# Editing a minibinder against lipoprotein NlpI

Target, bacterial lipoprotein NlpI: MLLKLSKVSNLTQKAVLLAALLALGACAQKPSNEAAVLVENPLTPESVPVSYRTEIAIARISELLTKAETTDEQRARLFYDRGVMYDSVGLRSLARFDFLRALRLQPDMADAYNFIGIHHTLVGNYTEAYESFDAALELAPDYDYAYLNRGIALLYDSKTDLAVGDFELFHQAKPEDPYRSLWLYFADAKLSIAQAQTRLAQNQSKLDQTHWASSIVAFYLGKISEEKLLETAANVNSDPQQLAERLCEVYFYLAKWHEQQNPSKALDYYKKVLATNVYEFVEHRYARIEMNRLRGLDASAESVQ

Starting binder: MSSIEEVAEELREEYGGDYAVFTYIYNGTLFIFARPPRPHHRLYFEHWVAKSPEEARKAKEEVREFIKEIRKR

Co-folded model of the target and the binder:
């Protein structure tokens, strides 16, 4: 049947069609159900790309600064807002220039002095940092984040007693906030670990227990394991930005915890903080300085900004 | 109805004193920038562009929802 001359011609056409169908069927065959499955480790930090909305906002602010008829107050705010966006993506030199431009137009912007103080702290210019934070606090005495940032500068400048005072003010403004208790702990612990543990335990009763970062305090008090803390931090509803933010924070506080007894582990955790690219977080800002101190490097080597 | 200028004034009166929301009008377009009243370690930022009174009213309600949400944090 398949070997007849006319049937061979038809068979050849059918064989080509059958071979094409078998080739298409073979190409269309799905891999085995036992094929490798992608398994993600949520504890490995992964940065989120710079938001397209941030890029557009920078472009729109730049257009307003160039083309719009604005008051000095409006221009100062535009420069400040662009500075914040530059800072949020790690462009600190561009941010600092915009903050300075804002202050030329409106010298009473406490927020701009706070950012300038942070930038001075990052390069080890502690005297200039204090001048900036003092200006922010003179303009806005209830500016609790200026107390945090001045306290950090004082702590890095080895003025620990003064840092405790600033961190106490920061904590008192919102005692339910776990991060405020942790920064106070860092200064307390430089003076006495036992007293730092005692005050942290007292402060734990005031925390918002529904905040995931209250688990960091529980870890510092020996009430939960590191494994449980990391599990809690990674418990996000498939939100990559929130995961990056929580990993930035939890790895910073884990690094601080381990740095005396296991500096190699602390260094690895600081690297994980940096890998998140959450530039505007206090934890991210200071992770490089902490790594340099572990390595015995001069903090001023980071001052290229 | 509400003009773009009226929406900008309304937002400025409701939020402008704490730096949470700032508005600009340029070439008939409303620009709105919103973030937490003071910087902290978590910076939340949004912006809106409205080219008509209808878009401005919609943006106004979205701004209010955004501020309400970040105040819960």
């Amino acid at each position: 049947m398949l070997l007849k001359l006319s049937k061979v011609s038809n068979l050849t056409q059918k064989a080509v069609l059958l071979a094409a169908l078998l080739a298409l069927g073979a190409c269309a065959q799905k891999p085995s159900n036992e094929a490798a499955v992608l398994v993600e480790n949520p504890l490995t930090p992964e940065s989120v790309p710079v938001s397209y909305r941030t890029e557009i906002a920078i472009a729109r602010i730049s257009e307003l600064l160039t083309k719009a008829e604005t008051t000095d107050e409006q221009r100062a705010r535009l420069f400040y807002d662009r500075g914040v966006m530059y800072d949020s993506v790690g462009l600190r030199s561009l941010a600092r220039f915009d903050f300075l431009r804002a202050l030329r137009l409106q010298p009473d912007m406490a927020d701009a002095y706070n950012f300038i103080g942070i930038h001075h702290t990052l390069v080890g210019n502690y005297t200039e940092a204090y001048e900036s934070f003092d200006a922010a606090l003179e303009l806005a005495p209830d500016y609790d984040y200026a107390y945090l940032n001045r306290g950090i500068a004082l702590l890095y400048d080895s003025k620990t007693d003064l840092a405790v005072g600033d961190f106490e003010l920061f904590h008192q403004a919102k005692p339910e906030d776990p991060y405020r208790s942790l920064w106070l702990y860092f200064a307390d612990a430089k003076l006495s670990i036992a007293q730092a543990q005692t005050r942290l335990a007292q402060n734990q009763s005031k925390l918002d227990q529904t905040h995931w970062a209250s688990s960091i305090v529980a870890f510092y008090l020996g009430k939960i394991s590191e494994e449980k803390l990391l599990e809690t931090a990674a418990n996000v509803n498939s939100d990559p930005q929130q995961l990056a933010e929580r990993l930035c924070e939890v790895y910073f506080y884990l690094a601080k915890w381990h740095e005396q007894q296991n500096p190699s582990k602390a260094l690895d955790y600081y690297k994980k903080v940096l890998a998140t690219n959450v530039y505007e977080f206090v934890e991210h800002r200071y992770a490089r300085i902490e790594m340099n101190r572990l390595r015995g490097l001069d903090a001023s080597a980071e001052s290229v900004q | 109805m509400s003009s773009i200028e009226e929406v900008a004034e309304e937002l400025r009166e409701e939020y402008g004193g704490d730096y949470a929301v700032f508005t600009y009008i340029y070439n008939g377009t409303l620009f709105i920038f919103a973030r937490p009243p003071r910087p902290h370690h978590r910076l939340y930022f949004e912006h809106w562009v409205a080219k008509s009174p209808e878009e401005a009213r919609k943006a106004k309600e979205e701004v209010r929802e955004f501020i309400k949400e970040i105040r819960k944090r």

The site was mostly helical. The binder laid three strands across target residues R53 to M85, where hydrophobic side chains mixed with charged ones, and a loop reached toward target F115, Y143 and F281. All structures and binding outcomes here were computed, and nothing was measured experimentally.

Each mutant was made from the best design so far and compared with it, and only improvements were carried forward. Residues belong to the binder unless marked as the target's.

## The loop and the outer strands

P37K+L43H changed two loop residues: P37 grazed target D111, and L43 grazed target V84, S88 and E280. Predicted binding was about the same. K37 stayed at the margin and H43 leaned on target E280, so the added lysine evidently found no salt bridge.

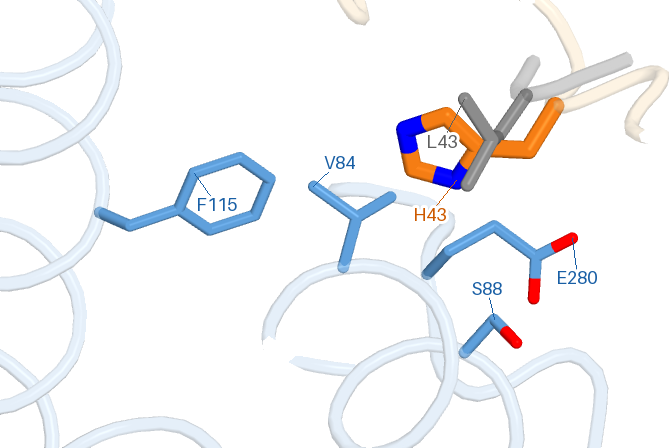
L43H near target V84, S88, F115 and E280, with the old side chain gray, the new one orange and target residues blue. These views use one predicted model apiece and draw its polar contacts as dashes; only those that persist from model to model count as bonds in the text.

In Y26L+H47V, the tyrosine had rested on target L64, K67 and A68, while the histidine had touched target R53, I56 and A57 and hydrogen-bonded to target R60. This mutant was predicted to bind worse. L26 kept its neighbors and added target E63, but V47 reached only target A57, and H41 lost target E249 and F281. The missing polar contacts were a plausible cause, though neither edit was isolated.

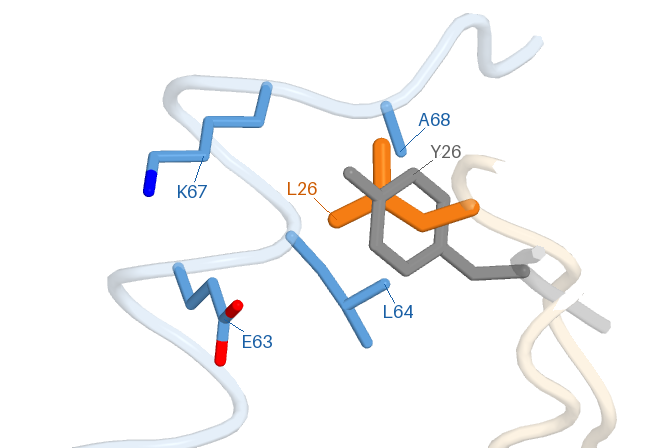
Y26L beside target E63, L64, K67 and A68.

H41M replaced a loop histidine that lay against target Y179 and F281 and hydrogen-bonded to target E249. The score hardly moved. M41 had no consistent partner, suggesting that those contacts had contributed little.

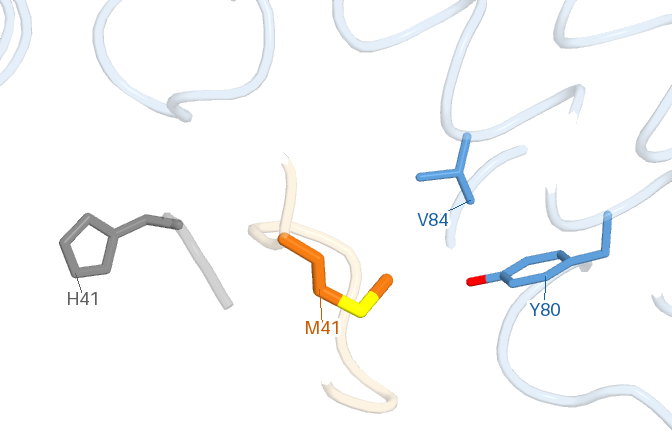
H41M with target Y80 and V84, the old binder overlaid on the new pose.

P39L+F45Y edited a proline touching target F115 and Y143 and a phenylalanine touching target A57 and M85. By the model, binding was about as likely as before. L39 lost its contacts, while Y45 kept target M85 and hydrogen-bonded to target T54. A gain may have offset a loss, or both may have been minor.

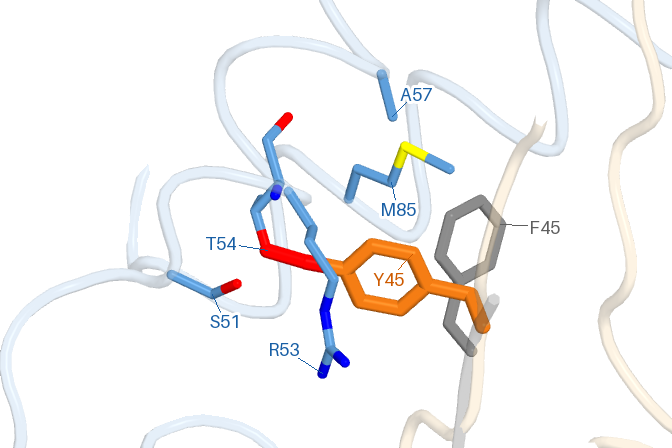
F45Y among target S51, R53, T54, A57 and M85.

E46P replaced the third-strand glutamate that formed a salt bridge with target R53. The result was expected to be a weaker binder. The bridge disappeared, F45 traded target A57 for V84, and H47 lost target R60. Proline lacks a backbone NH and fits strands poorly, so it may also have displaced its neighbors.

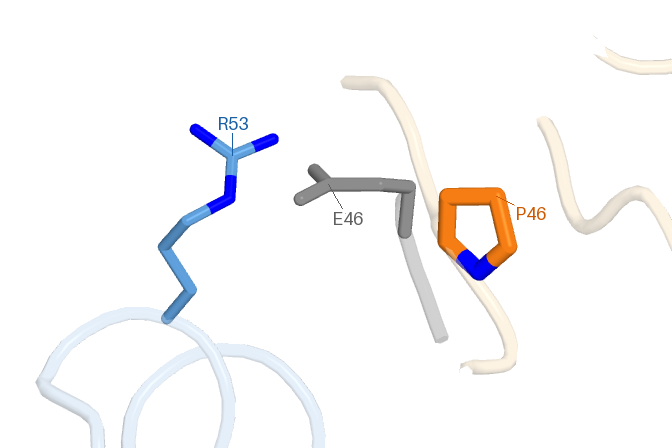
E46P beside target R53.

Y24F+L43N removed the hydroxyl from a first-strand tyrosine lying against target L64, Q74 and L78, and changed the lightly engaged L43. Predicted binding held level. F24 touched target L64, A68, T70 and Q74, and N43 met target E280. The ring alone seemed sufficient here.

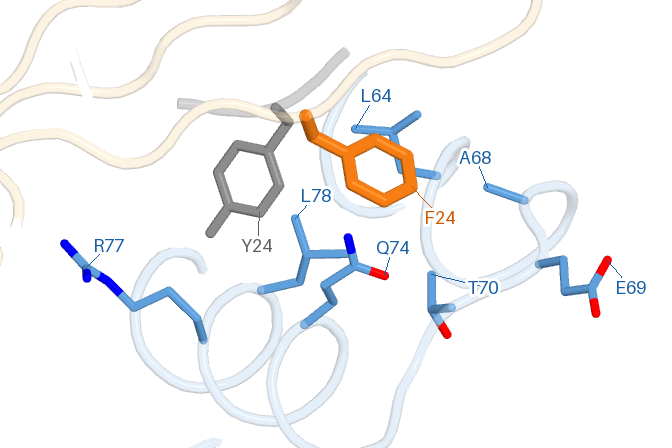
Y24F with target L64, A68, T70, Q74, R77 and L78.

Y24D+F45Y put aspartate at that same position and tyrosine at the contact with target A57 and M85. It was predicted to bind far worse. The model could not place the binder reliably, so no new contacts could be trusted. Since F45Y had been tolerated alongside P39L, the likelier cause was a short, charged side chain facing the target's leucines.

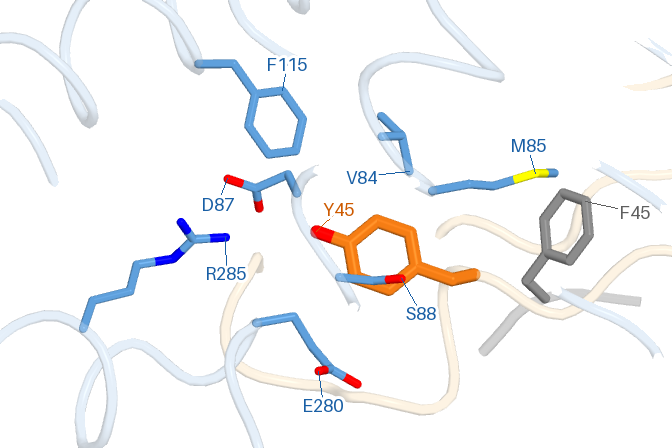
F45Y with target V84, M85, D87, S88, F115, E280 and R285.

Y24F+Y44L paired the ring over target L64, Q74 and L78 with a loop tyrosine that had no regular partner. The mutant was neither superior nor inferior by the score. F24 again reached target A68 and T70, and L44 stayed unengaged, further evidence that the hydroxyl at 24 was dispensable.

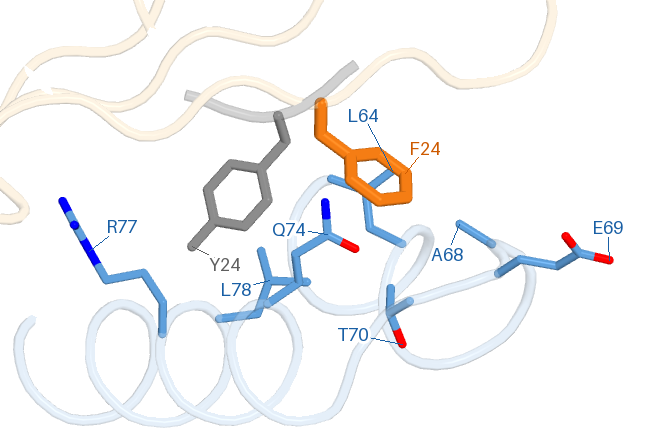
Y24F amid target L64, A68, T70, Q74, R77 and L78.

## Loop residues and the chain end

R38E reversed the charge of a residue resting on target Y143. By the model, this mutant was less likely to bind. E38 only brushed target Y145, and H41 lost its hydrogen bond to target E249. With target D111 and D142 in the area, a negative charge was probably unwelcome.

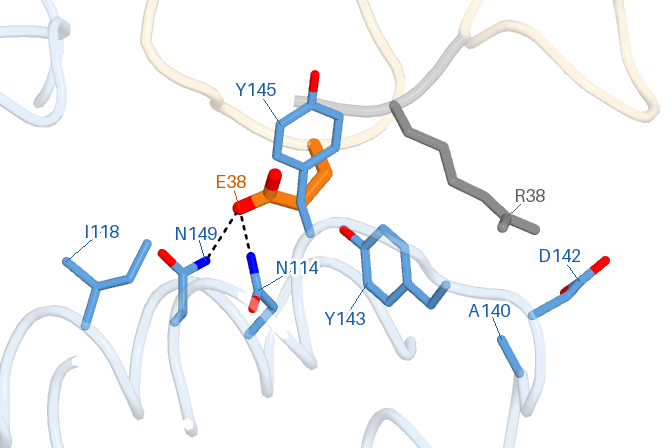
R38E near target N114, I118, D142, Y143, Y145 and N149.

Y19H+R73P changed a loop tyrosine lying on target R77 and the terminal arginine, which had no lasting contact. Expected binding was essentially unchanged. H19 only skimmed target R77 and P73 stayed free, so the tyrosine's contact seemed peripheral.

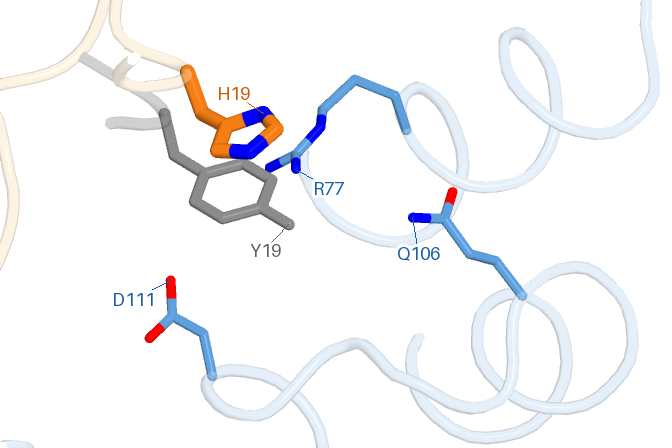
Y19H with target R77, Q106 and D111.

## The strands facing target R53 to D81

H47Q replaced the histidine that touched target R53, I56 and A57 and hydrogen-bonded to target R60. It was predicted to bind better and became the best design so far. Q47 kept that bond and added one to the backbone of target R53; elsewhere, the R73 backbone bonded to target K174. A flexible amide, able to donate and accept at once, probably suited this stretch of helix.

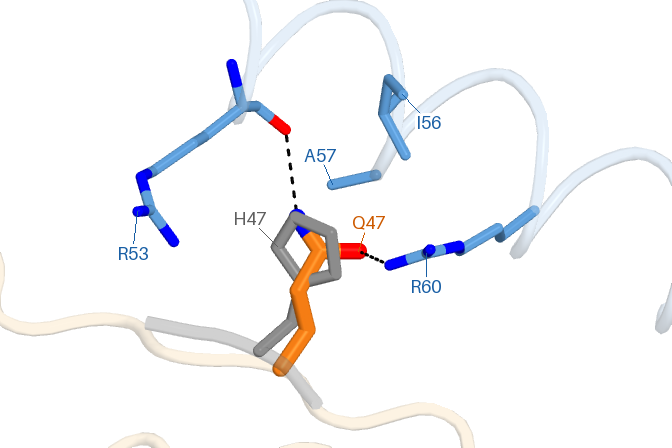
H47Q against target R53, I56, A57 and R60.

A20P+R35H changed an unengaged loop alanine and a second-strand arginine. R35 had touched target Y80 and formed salt bridges with target D81 and D111, but sat close to the positive target R77. The pair was superior by the score, and both edits were kept. H35 rested on target Y80 and V84 without the bridges, and P20 made no regular contact. Relief of repulsion or a stiffer loop could have explained the gain, but the edits were not separated.

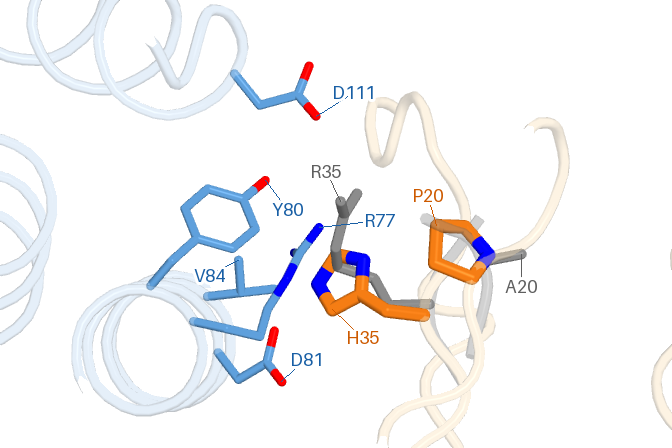
A20P+R35H with target R77, Y80, D81, V84 and D111.

Y26K replaced a ring that now lay across target E63, K67 and A68. The mutant was expected to be a much weaker binder. K26 touched target L64 and K67 and formed a salt bridge with target E63, while R42 gained one with target E249. These ion pairs apparently could not make up for a broad aromatic surface.

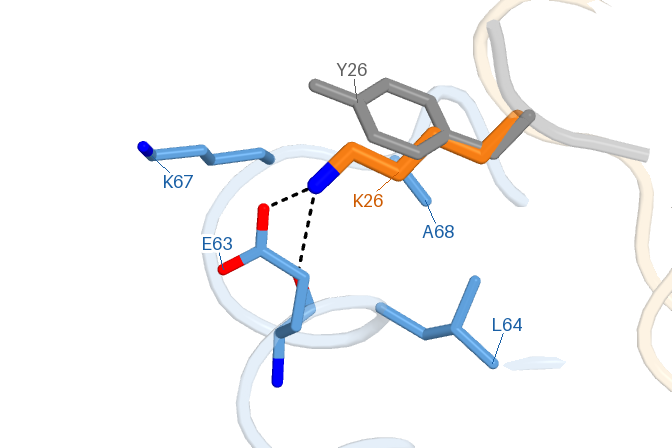
Y26K beside target E63, L64, K67 and A68.

Q47H restored histidine where glutamine had bonded to target R60 and the backbone of target R53. Predicted binding was worse. H47 bonded to target R53 through its own backbone but lost target R60, consistent with glutamine being better at spanning them.

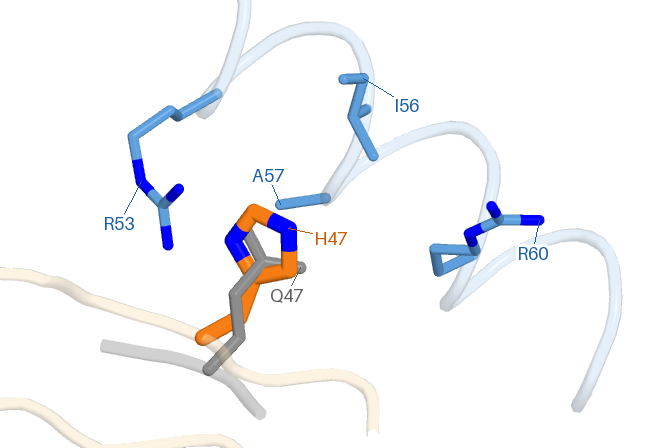
Q47H with target R53, I56, A57 and R60.

## The loop's base and the sheet

P36N changed a proline just past the second strand that had no persistent target contact. Binding became more likely, by the model, and the edit was carried forward. N36 had no partner either, but H40 gained a hydrogen bond to target N114, P39 met target V84, and F33 met target R60. Meanwhile H35 lost target Y80 and H41 lost target F281. The effect seemed indirect, perhaps from a freer backbone letting the loop resettle.

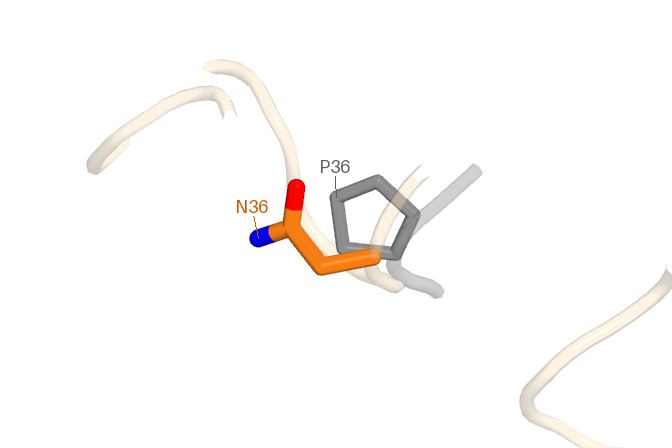
P36N, with no target residue near enough to draw.

T23V+Q47H edited a threonine that grazed target Q74 and the glutamine, now bonded to target R60 and the backbones of target R53 and A57. This mutant was inferior by the score. V23 had no stable contact, and H47 kept the bond to target R60 but lost those to the backbone. Given the result for Q47H alone, histidine was the likelier cause.

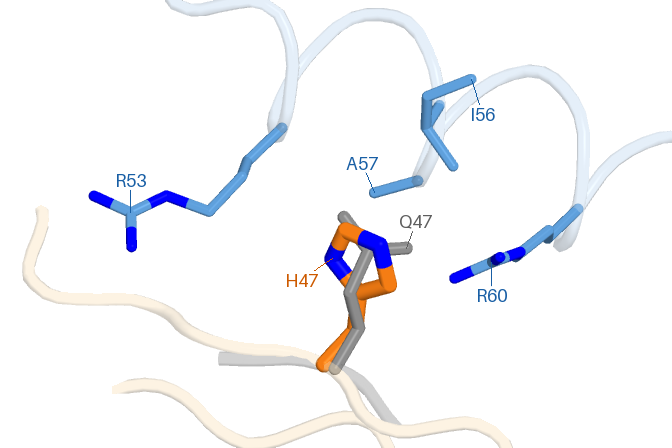
Q47H among target R53, I56, A57 and R60.

F22S+T23V combined the same threonine edit, near target Q74, with replacement of a phenylalanine lying against target R77. It was predicted to bind better, and both edits were kept. S22 still touched target R77 and added a hydrogen bond to target D81, V23 only brushed target Q74, and H35 regained target Y80. A small hydroxyl plausibly suited this charged patch, although valine's preference for strands may also have helped.

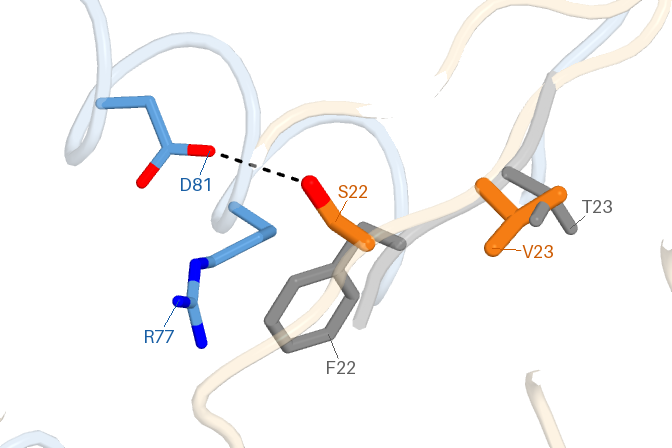
F22S+T23V with target R77 and D81.

## The whole interface

The overall best design carried A20P+F22S+T23V+R35H+P36N+H47Q. It was predicted to bind far better than the start, with a confidently modelled interface.

Final sequence: MSSIEEVAEELREEYGGDYPVSVYIYNGTLFIFAHNPRPHHRLYFEQWVAKSPEEARKAKEEVREFIKEIRKR

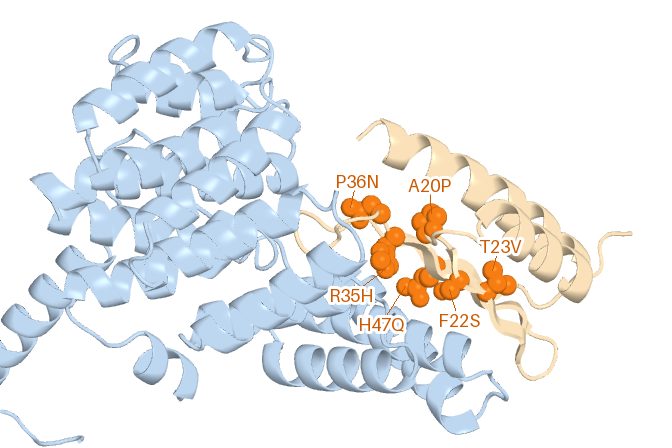
The final complex, with the target pale blue, the binder pale orange and side chains that differ from the start as orange spheres.

The predictions favored an aromatic patch around target L64, with tyrosine or phenylalanine at 24 and tyrosine at 26. F31 and F33 completed it but were never edited. On the third strand, they favored an aromatic at 45 against target M85, glutamate at 46 for target R53, and glutamine at 47 to link the helix backbone with target R60.

Near target R77 and D81, the preferred design had compact polar residues, S22 and H35, though each arrived with a companion edit. In the loop, asparagine was favored over proline at 36, and arginine over glutamate at 38, where it ended up paired with target D111. H40 contacted the target broadly around N114 and Y145, but its contribution was untested.

The predictions argued against trading the rings at 24 or 26 for charged residues, placing an acid at 38 or proline at 46, and giving up the glutamine at 47.